# Shaping a minibinder against archaeal DsbA

The binder covers a surface near the C-terminus of an archaeal disulfide bond formation protein, DsbA: an exposed strand, the loop after it and a neighboring helix. The strand offers backbone hydrogen bonds, while the helix presents both nonpolar and charged side chains.

Target sequence: MNDPTRRAVLASGTALFGAGCLGGSGGDGGGGGGSGSDDTPTLADHPVGQHLAAQPRLGPDPAEATATIVAFEDPSCPRCAAFESTTVPKIRSELVDTGQAAFVVRTVPLVYPWGDPAIHALEATYARDADAFWALFGHYFAEQDAFDADNVLDRTASFLSAETDVDAAGVVADAEAEAYADAVGIDVDAAEAADVSGTPTVFLFRDGQYRTRATGSVSFDLVTRALGL

Starting binder, 87 residues: MYEELDGAPVRAQIIFRNDDGEEVWEWRDARISFDGDDLVLSYENDNGEVSLTFSEYEQLDDKTFIAYGEEQTPESDNRIVAEVEVV

Modelled complex:
């Protein structure tokens, strides 16, 4: 393809491909090229879809959802805190709670050193209780300025003891021992394979097909437009 | 050549196309950069900077790019396309 690329874009706002009627005779089997035939990656084949069933998720199974949002986040990332306070509440209420989208989180330690032990604690928490995972995940962002490498596990234990039913001491012991390093590695490997170098990074799929990826101050408006919702 | 364009100011228009129709996000002031083989378009919204990454793109002339998603083309029916003009 080539030279017509610019023209195709300029003309594609209208029915050059959708006219269909021009042929009349129809029999041009090769003519199917006018209808969306590119091999856009599916979620199942995309690097960010690896081991997706094992990841923390809100909403319907991605196989049944109209849309799937895969978010790479770091509990220590200030832009992730902003994303979780501005955009994710709308994603939850408008897309997840209505059954339109699955929201899946993958955690990666890309920003500050305290994010790494927090991610190990998140995986250890998730293995025990998914609701406790979401509570702890939200807590890291809500109180983000209070955390550092020296206090993160002590503060994690305090929160889990006060607000959840999980074994907080067990979570901290597992985080210190890196007992869930394989689960952490699954998300890190997915991020590396997808060339994720900053957080938050969201990958947006509609009907199992890749739409786009965005990094930083991802707005709800961008999410809905990219997903056609 | 493209290294000299990193961070360059551009105007961009984003076209969201699917089976139900097409929506055009009006021209925005943005910046272009390149991360490996990817074209990155960065702009400001009310909450800060956001970047869109396009793994397929073509340079149409010395100031103009067209960018689209993974393994898509300008002719793909389901696509998000950015038209980018270096200022």
């Amino acid at each position: 393809m080539n030279d017509p690329t610019r023209r195709a874009v300029l003309a594609s706002g209208t029915a050059l491909f959708g006219a269909g009627c021009l042929g009349g005779s129809g029999g041009d089997g090769g003519g199917g090229g006018g209808s969306g035939s590119d091999d856009t990656p599916t979620l199942a084949d995309h690097p960010v879809g690896q081991h997706l069933a094992a990841q923390p998720r809100l909403g319907p199974d991605p196989a049944e959802a109209t849309a799937t949002i895969v978010a790479f986040e770091d509990p220590s990332c200030p832009r992730c805190a902003a994303f979780e306070s501005t955009t994710v509440p709308k994603i939850r209420s408008e897309l997840v709670d209505t059954g339109q989208a699955a929201f899946v989180v993958r955690t990666v330690p890309l920003v500050y050193p305290w994010g790494d032990p927090a991610i190990h604690a998140l995986e250890a928490t998730y293995a025990r209780d998914a609701d406790a995972f979401w509570a702890l995940f939200g807590h890291y962002f809500a109180e983000q300025d209070a955390f550092d490498a020296d206090n993160v596990l002590d503060r994690t234990a305090s929160f889990l003891s006060a607000e959840t039913d999980v074994d907080a001491a067990g979570v901290v012991a597992d985080a210190e021992a890196e007992a869930y390093a394989d689960a952490v590695g699954i998300d890190v490997d997915a991020a590396e394979a997808a060339d994720v170098s900053g957080t938050p990074t969201v990958f947006l799929f509609r009907d199992g097909q890749y739409r786009t990826r965005a990094t930083g101050s991802v707005s709800f408006d961008l999410v809905t437009r990219a997903l056609g919702l | 050549m493209y290294e000299e364009l990193d961070g360059a100011p551009v105007r961009a228009q984003i076209i969201f196309r699917n089976d139900d129709g097409e929506e055009v996000w009006e021209w925005r002031d943005a910046r272009i950069s390149f991360d490996g083989d990817d074209l990155v378009l960065s702009y400001e919204n009310d909450n800060g900077e956001v970047s869109l990454t396009f793994s397929e793109y073509e340079q149409l002339d010395d100031k103009t790019f067209i960018a689209y998603g993974e393994e898509q083309t300008p002719e793909s029916d389901n696509r998000i396309v950015a038209e980018v003009e270096v200022v």

Every structure here is predicted, and every verdict on binding is computed from those models rather than measured. Each variant is compared with the parent sequence, the best design up to that point. Mutated positions always belong to the binder.

## The helix face and the strand edge

The first variant changes phenylalanine 16 to isoleucine in the binder's first strand, where the ring rests against target Leu222, Arg225 and Ala226. Predicted affinity decreases sharply. The model no longer places the binder reliably, perhaps because a smaller, branched side chain cannot span the same stretch of helix.

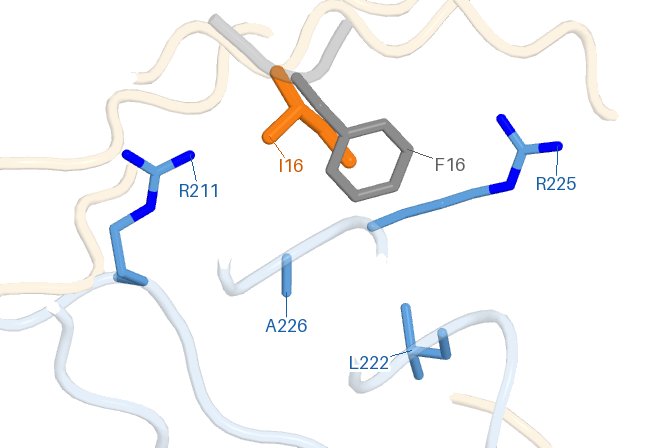
Phenylalanine 16 (gray) to isoleucine (orange), overlaid on the parent pose, with target Arg211, Leu222, Arg225 and Ala226 in blue. These views use one predicted model apiece and draw its polar contacts as dashes; the description keeps to bonds found in a majority of the models.

The next combines glutamate 49 to aspartate, isoleucine 66 to lysine and isoleucine 80 to arginine. The backbone of Glu49 hydrogen-bonds to target Ser217, Ile66 has no consistent partner, and Ile80 lies against target Arg211, Thr212 and Ala226. The set is predicted to be very harmful, and no dependable binding orientation emerges. Placing arginine near target Arg211 may cause repulsion, but the three effects cannot be separated.

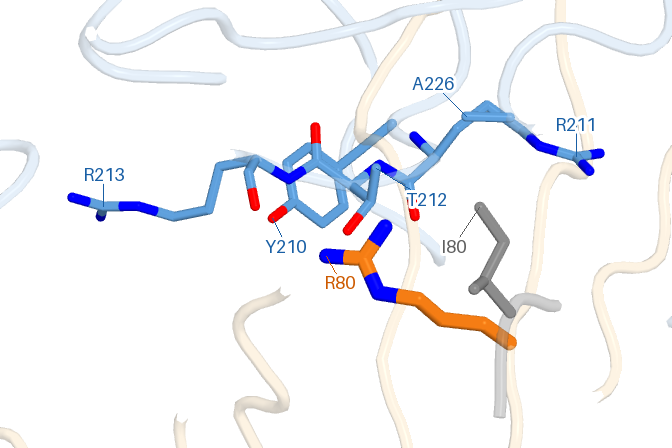
Isoleucine 80 to arginine, overlaid on the parent pose beside target Arg211, Thr212 and Ala226.

## The acidic loop and the binder's sheet

Glutamate 71 to glycine removes a loop side chain that leans on target Asp39. Predicted affinity increases greatly, and this variant becomes the parent sequence. The binder repositions, Gly71 forms a main-chain hydrogen bond with target Thr40, and binder Gln72 bonds to the backbone of target Tyr210. Glycine probably allows a closer approach while removing a negative charge beside an aspartate. The gain comes even though binder Asp19 now sits near the like-charged target Asp207.

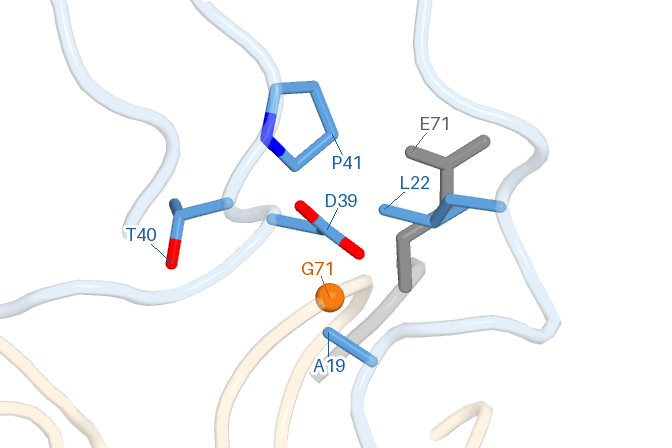
Glutamate 71 to glycine, with target Asp39, Thr40 and Pro41.

Valine 24 to glutamate, serine 51 to isoleucine and glutamate 58 to tyrosine come together. Val24 grazes target Arg225, Ser51 pairs its backbone with target Thr215, and Glu58 brushes target Ser12 through Thr14. This variant underperforms badly in silico. None of the new residues holds a contact, and binder Leu52 and Ile80 leave target Leu222 and Arg211, respectively. Disrupted strand pairing is a plausible cause, though no single mutation can be blamed.

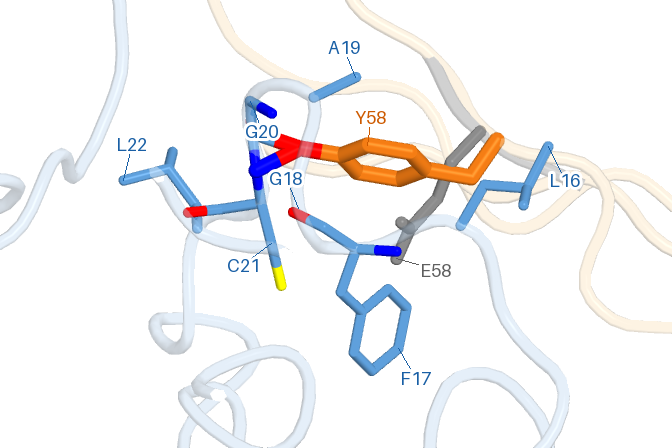
Glutamate 58 to tyrosine near target Leu16 through Leu22, with the parent overlaid on the new pose.

## Around target Arg211 and the adjoining helix

Isoleucine 80 to threonine alters the binder's last strand, where it meets target Arg211, Thr212 and Ala226. The mutation is predicted to stabilize the complex and is carried forward. In an adjusted pose, Thr80 still touches target Thr212 and adds a hydrogen bond to the backbone of target Arg211. A branched side chain bearing both a methyl and a hydroxyl seems to suit this partly polar site.

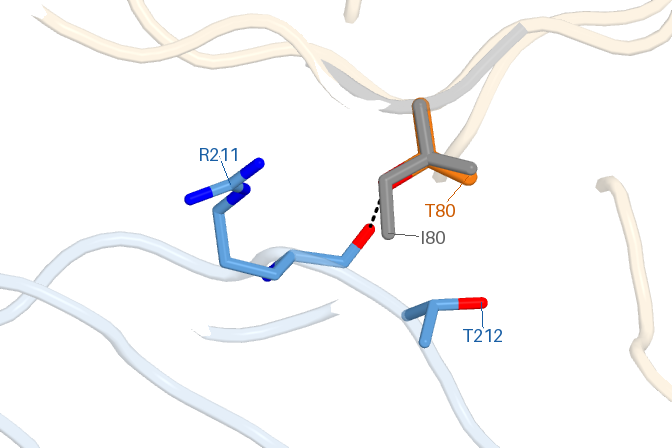
Isoleucine 80 to threonine beside target Arg211 and Thr212, with the parent overlaid on the new pose.

Another variant joins tryptophan 27 to isoleucine, arginine 28 to glutamate and arginine 79 to alanine. Of the old residues, only Arg79 reaches the target, skimming its Arg211. Predicted affinity increases, so all three enter the parent sequence. Their own contacts hardly change, but the binder resettles: its Phe16 gains contact with target Leu222, and its Asn18 bonds to target Arg211 and the backbone of target Arg225. Binder Gly48, Gly71 and Thr80 lose hydrogen bonds to target Ser217, Thr40 and Arg211, respectively, with Gly71 now bonding to target Asp39. Less positive charge near an arginine-rich surface might help, but the cause is unresolved.

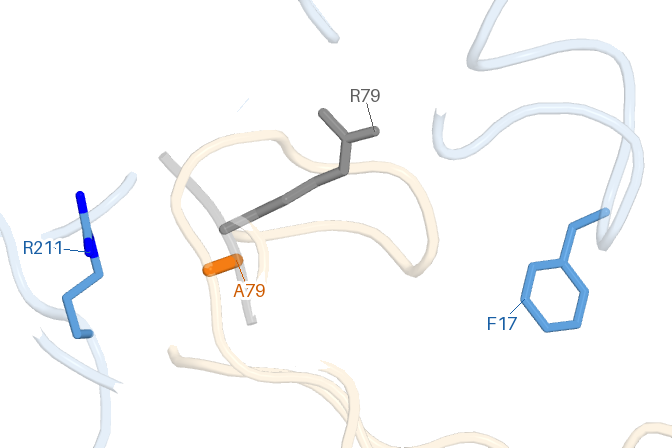
Arginine 79 to alanine, with target Phe17 and Arg211.

Next come phenylalanine 16 to valine, arginine 17 to tyrosine and glutamate 23 to aspartate. Phe16 covers the target helix, Arg17 lightly meets target Arg211, and Glu23 lies along target Arg225 in a salt bridge. Together they are predicted to be harmful. Asp23 keeps the bridge and Tyr17 remains marginal, but Val16 reaches only target Ala226, and binder Asn18 loses its bonds to the target backbone. Reduced coverage of the helix is a likely contributor, consistent with the isoleucine result at position 16.

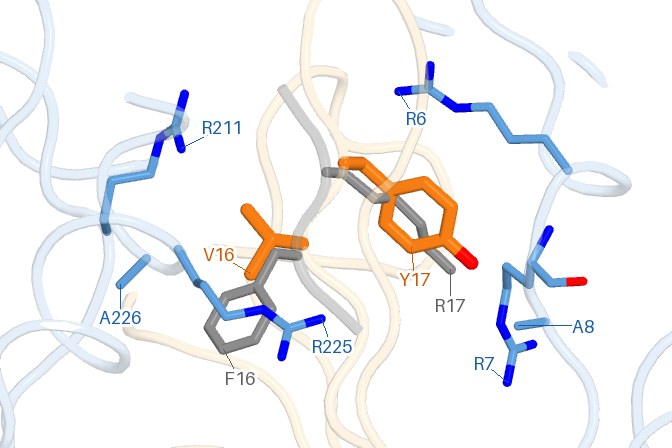
Phenylalanine 16 to valine and arginine 17 to tyrosine near target Arg211, Arg225 and Ala226, with the parent overlaid on the new pose.

Threonine 80 to serine takes one methyl group from a residue resting on target Thr212. Predicted affinity decreases. Ser80 bonds to the backbone of target Arg211 but gives up that packing, and the shifted binder loses the contact between its Phe16 and target Leu222, along with hydrogen bonds from its Asn18. A hydroxyl alone appears insufficient, so threonine's shape probably matters too.

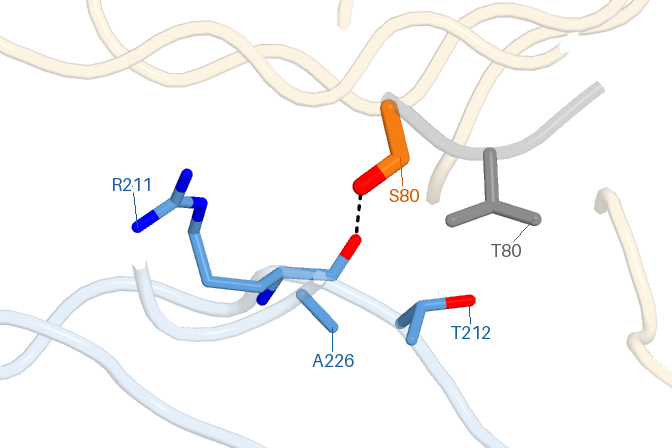
Threonine 80 to serine, with target Arg211, Thr212 and Ala226.

## The rim and the binder's long loop

Glutamine 13 to glutamate adds a charge at a first-strand position with no lasting target contact. The mutation is predicted to be harmless, without benefit, and is not kept. Glu13 settles against target Phe17, a contact that apparently adds little.

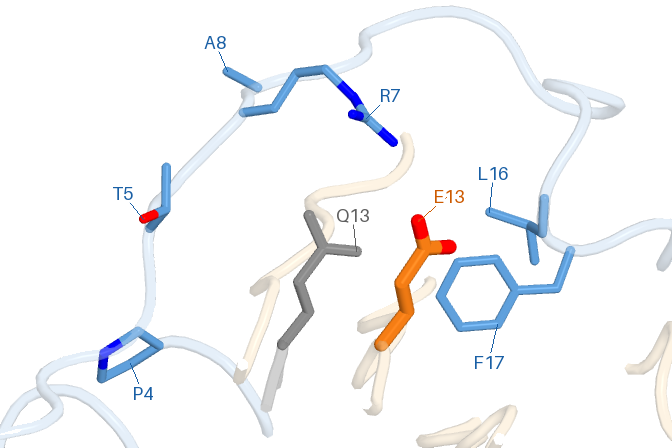
Glutamine 13 to glutamate, with target Arg7, Leu16 and Phe17.

Glycine 71 to serine, glutamate 75 to aspartate and asparagine 78 to histidine all fall in one loop. Gly71 pairs with the backbone of target Asp39, Glu75 has no regular partner, and Asn78 holds target Arg211 through packing and hydrogen bonds. The combination is predicted to destabilize the complex severely. Ser71 touches target Asp39 without the backbone bond, Asp75 grazes target Ser25, and His78 retains only its main-chain bond. Binder Asn18 also loses its hydrogen bonds, so an eroded polar network may explain the drop.

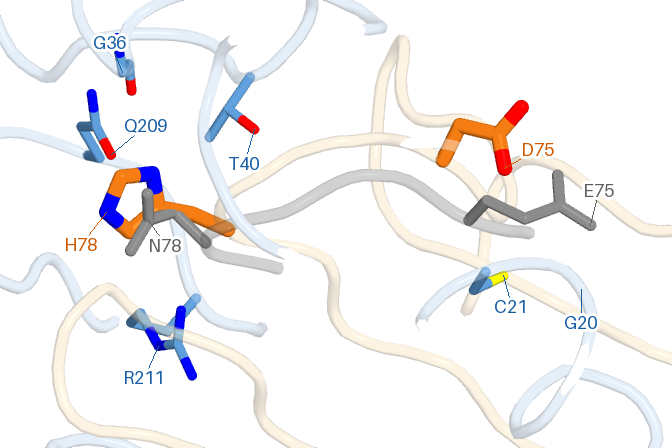
Glutamate 75 to aspartate and asparagine 78 to histidine near target Thr40, Gln209 and Arg211, with the parent overlaid on the new pose.

A related variant carries glutamine 13 to aspartate, glycine 71 to serine and asparagine 78 to isoleucine. In the parent sequence, Gln13 is unengaged, while Gly71 and Asn78 bond to target Asp39 and Arg211, respectively. It underperforms in silico. Asp13 just reaches target Arg6, Ser71 rests on target Thr40, and Ile78 meets target Arg211 without hydrogen bonding. Binder Gln72 also lets go of target Thr40. Nonpolar contact seems a poor substitute for this loop's hydrogen bonds.

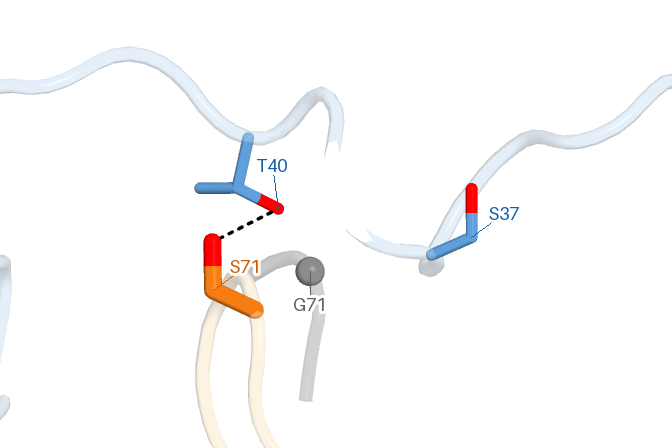
Glycine 71 to serine near target Ser37 and Thr40, with the parent overlaid on the new pose.

Phenylalanine 16 to alanine, valine 24 to tryptophan and glycine 71 to threonine alter, respectively, the helix contact, a faint touch on target Ala8 and the backbone bond to target Asp39. Predicted affinity decreases steeply. Ala16 only skims its site, Trp24 finds no stable partner, and Thr71 brushes target Thr40 and Pro41. Losing both the ring and the glycine is a reasonable explanation, although their shares are unknown.

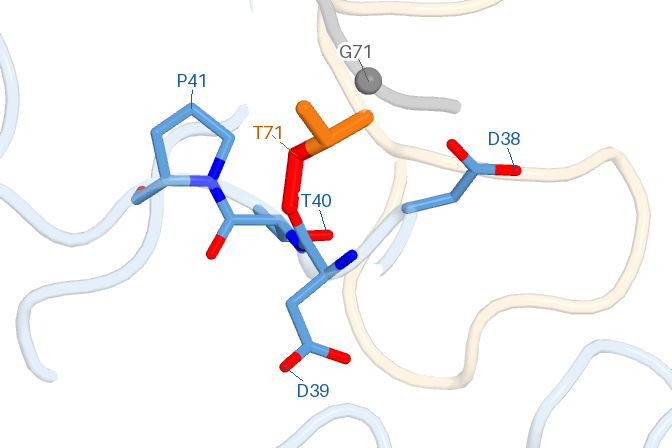
Glycine 71 to threonine, with target Asp38 through Pro41.

Glutamine 13 to asparagine shortens a side chain that makes no persistent contact. Predicted affinity is essentially unchanged, and the parent sequence stays. Asn13 lightly touches target Leu16 and Phe17, again suggesting a peripheral position.

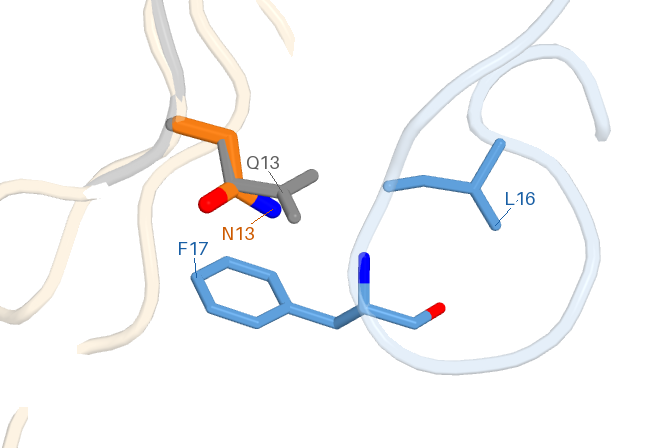
Glutamine 13 to asparagine beside target Leu16 and Phe17, with the parent overlaid on the new pose.

Glutamate 75 to aspartate, now alone, trims a loop residue without a steady partner. It is predicted to be harmless but is not carried forward. Asp75 is equally unengaged, which suggests that the earlier loop variant suffered mainly from its mutations at positions 71, 78 or both.

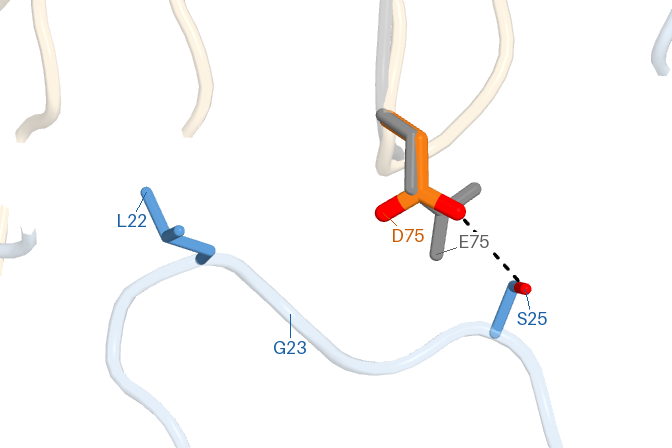
Glutamate 75 to aspartate near target Leu22, Gly23 and Ser25, with the parent overlaid on the new pose.

Serine 76 to asparagine replaces a loop residue that hydrogen-bonds to target Asp38. In silico the variant roughly matches the parent sequence, which is retained. Asn76 only grazes target Ser37 and Thr40, while binder Trp25, Ile27 and Tyr43 gain contact with target Pro4. Either that packing compensates or the original bond contributes little.

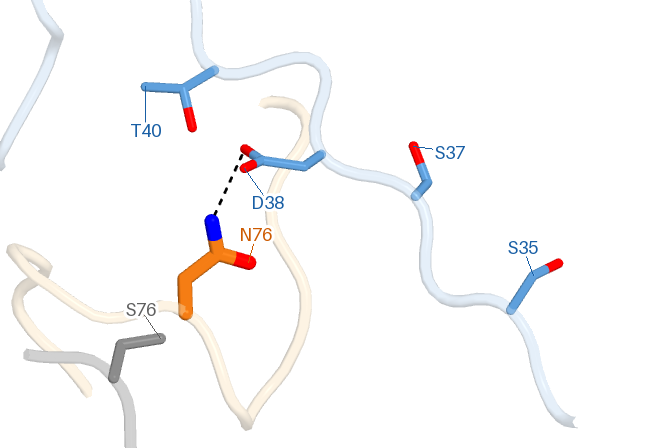
Serine 76 to asparagine, with target Ser35, Ser37, Asp38 and Thr40.

## The whole interface

The best design carries glutamate 71 to glycine, isoleucine 80 to threonine, tryptophan 27 to isoleucine, arginine 28 to glutamate and arginine 79 to alanine. It far outperforms the starting binder in silico, and its interface is modelled with confidence.

Final sequence: MYEELDGAPVRAQIIFRNDDGEEVWEIEDARISFDGDDLVLSYENDNGEVSLTFSEYEQLDDKTFIAYGEGQTPESDNATVAEVEVV

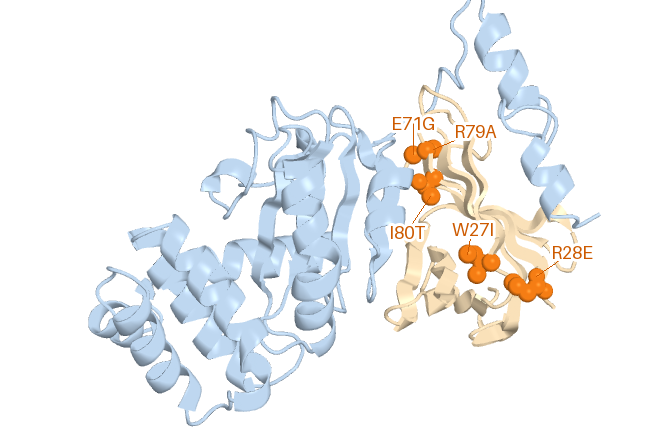
The final complex, with the target in pale blue, the binder in pale orange and side chains that differ from the start as orange spheres.

The predictions favor a binder whose Glu49, Ser51 and Thr53 pair through their backbones with target Ser217, Thr215 and Arg213. Against the target helix they favor a large aromatic residue at binder position 16, accompanied in the model by binder Trp25 and a salt bridge from binder Glu23 to target Arg225. Around target Arg211 and Thr212, the preferred binder offers hydrogen-bonding asparagines at 18 and 78 and threonine at 80, though only the threonine is tested in isolation. Beside the target's acidic loop, glycine is favored at binder position 71.

Binder positions 13, 75 and 76 are predicted to tolerate conservative mutations. The models argue against shrinking Phe16, adding a side chain at 71, trimming Thr80 to serine, or combining mutations that disturb the strand pairing or the hydrogen bonds to the side chain of target Arg211.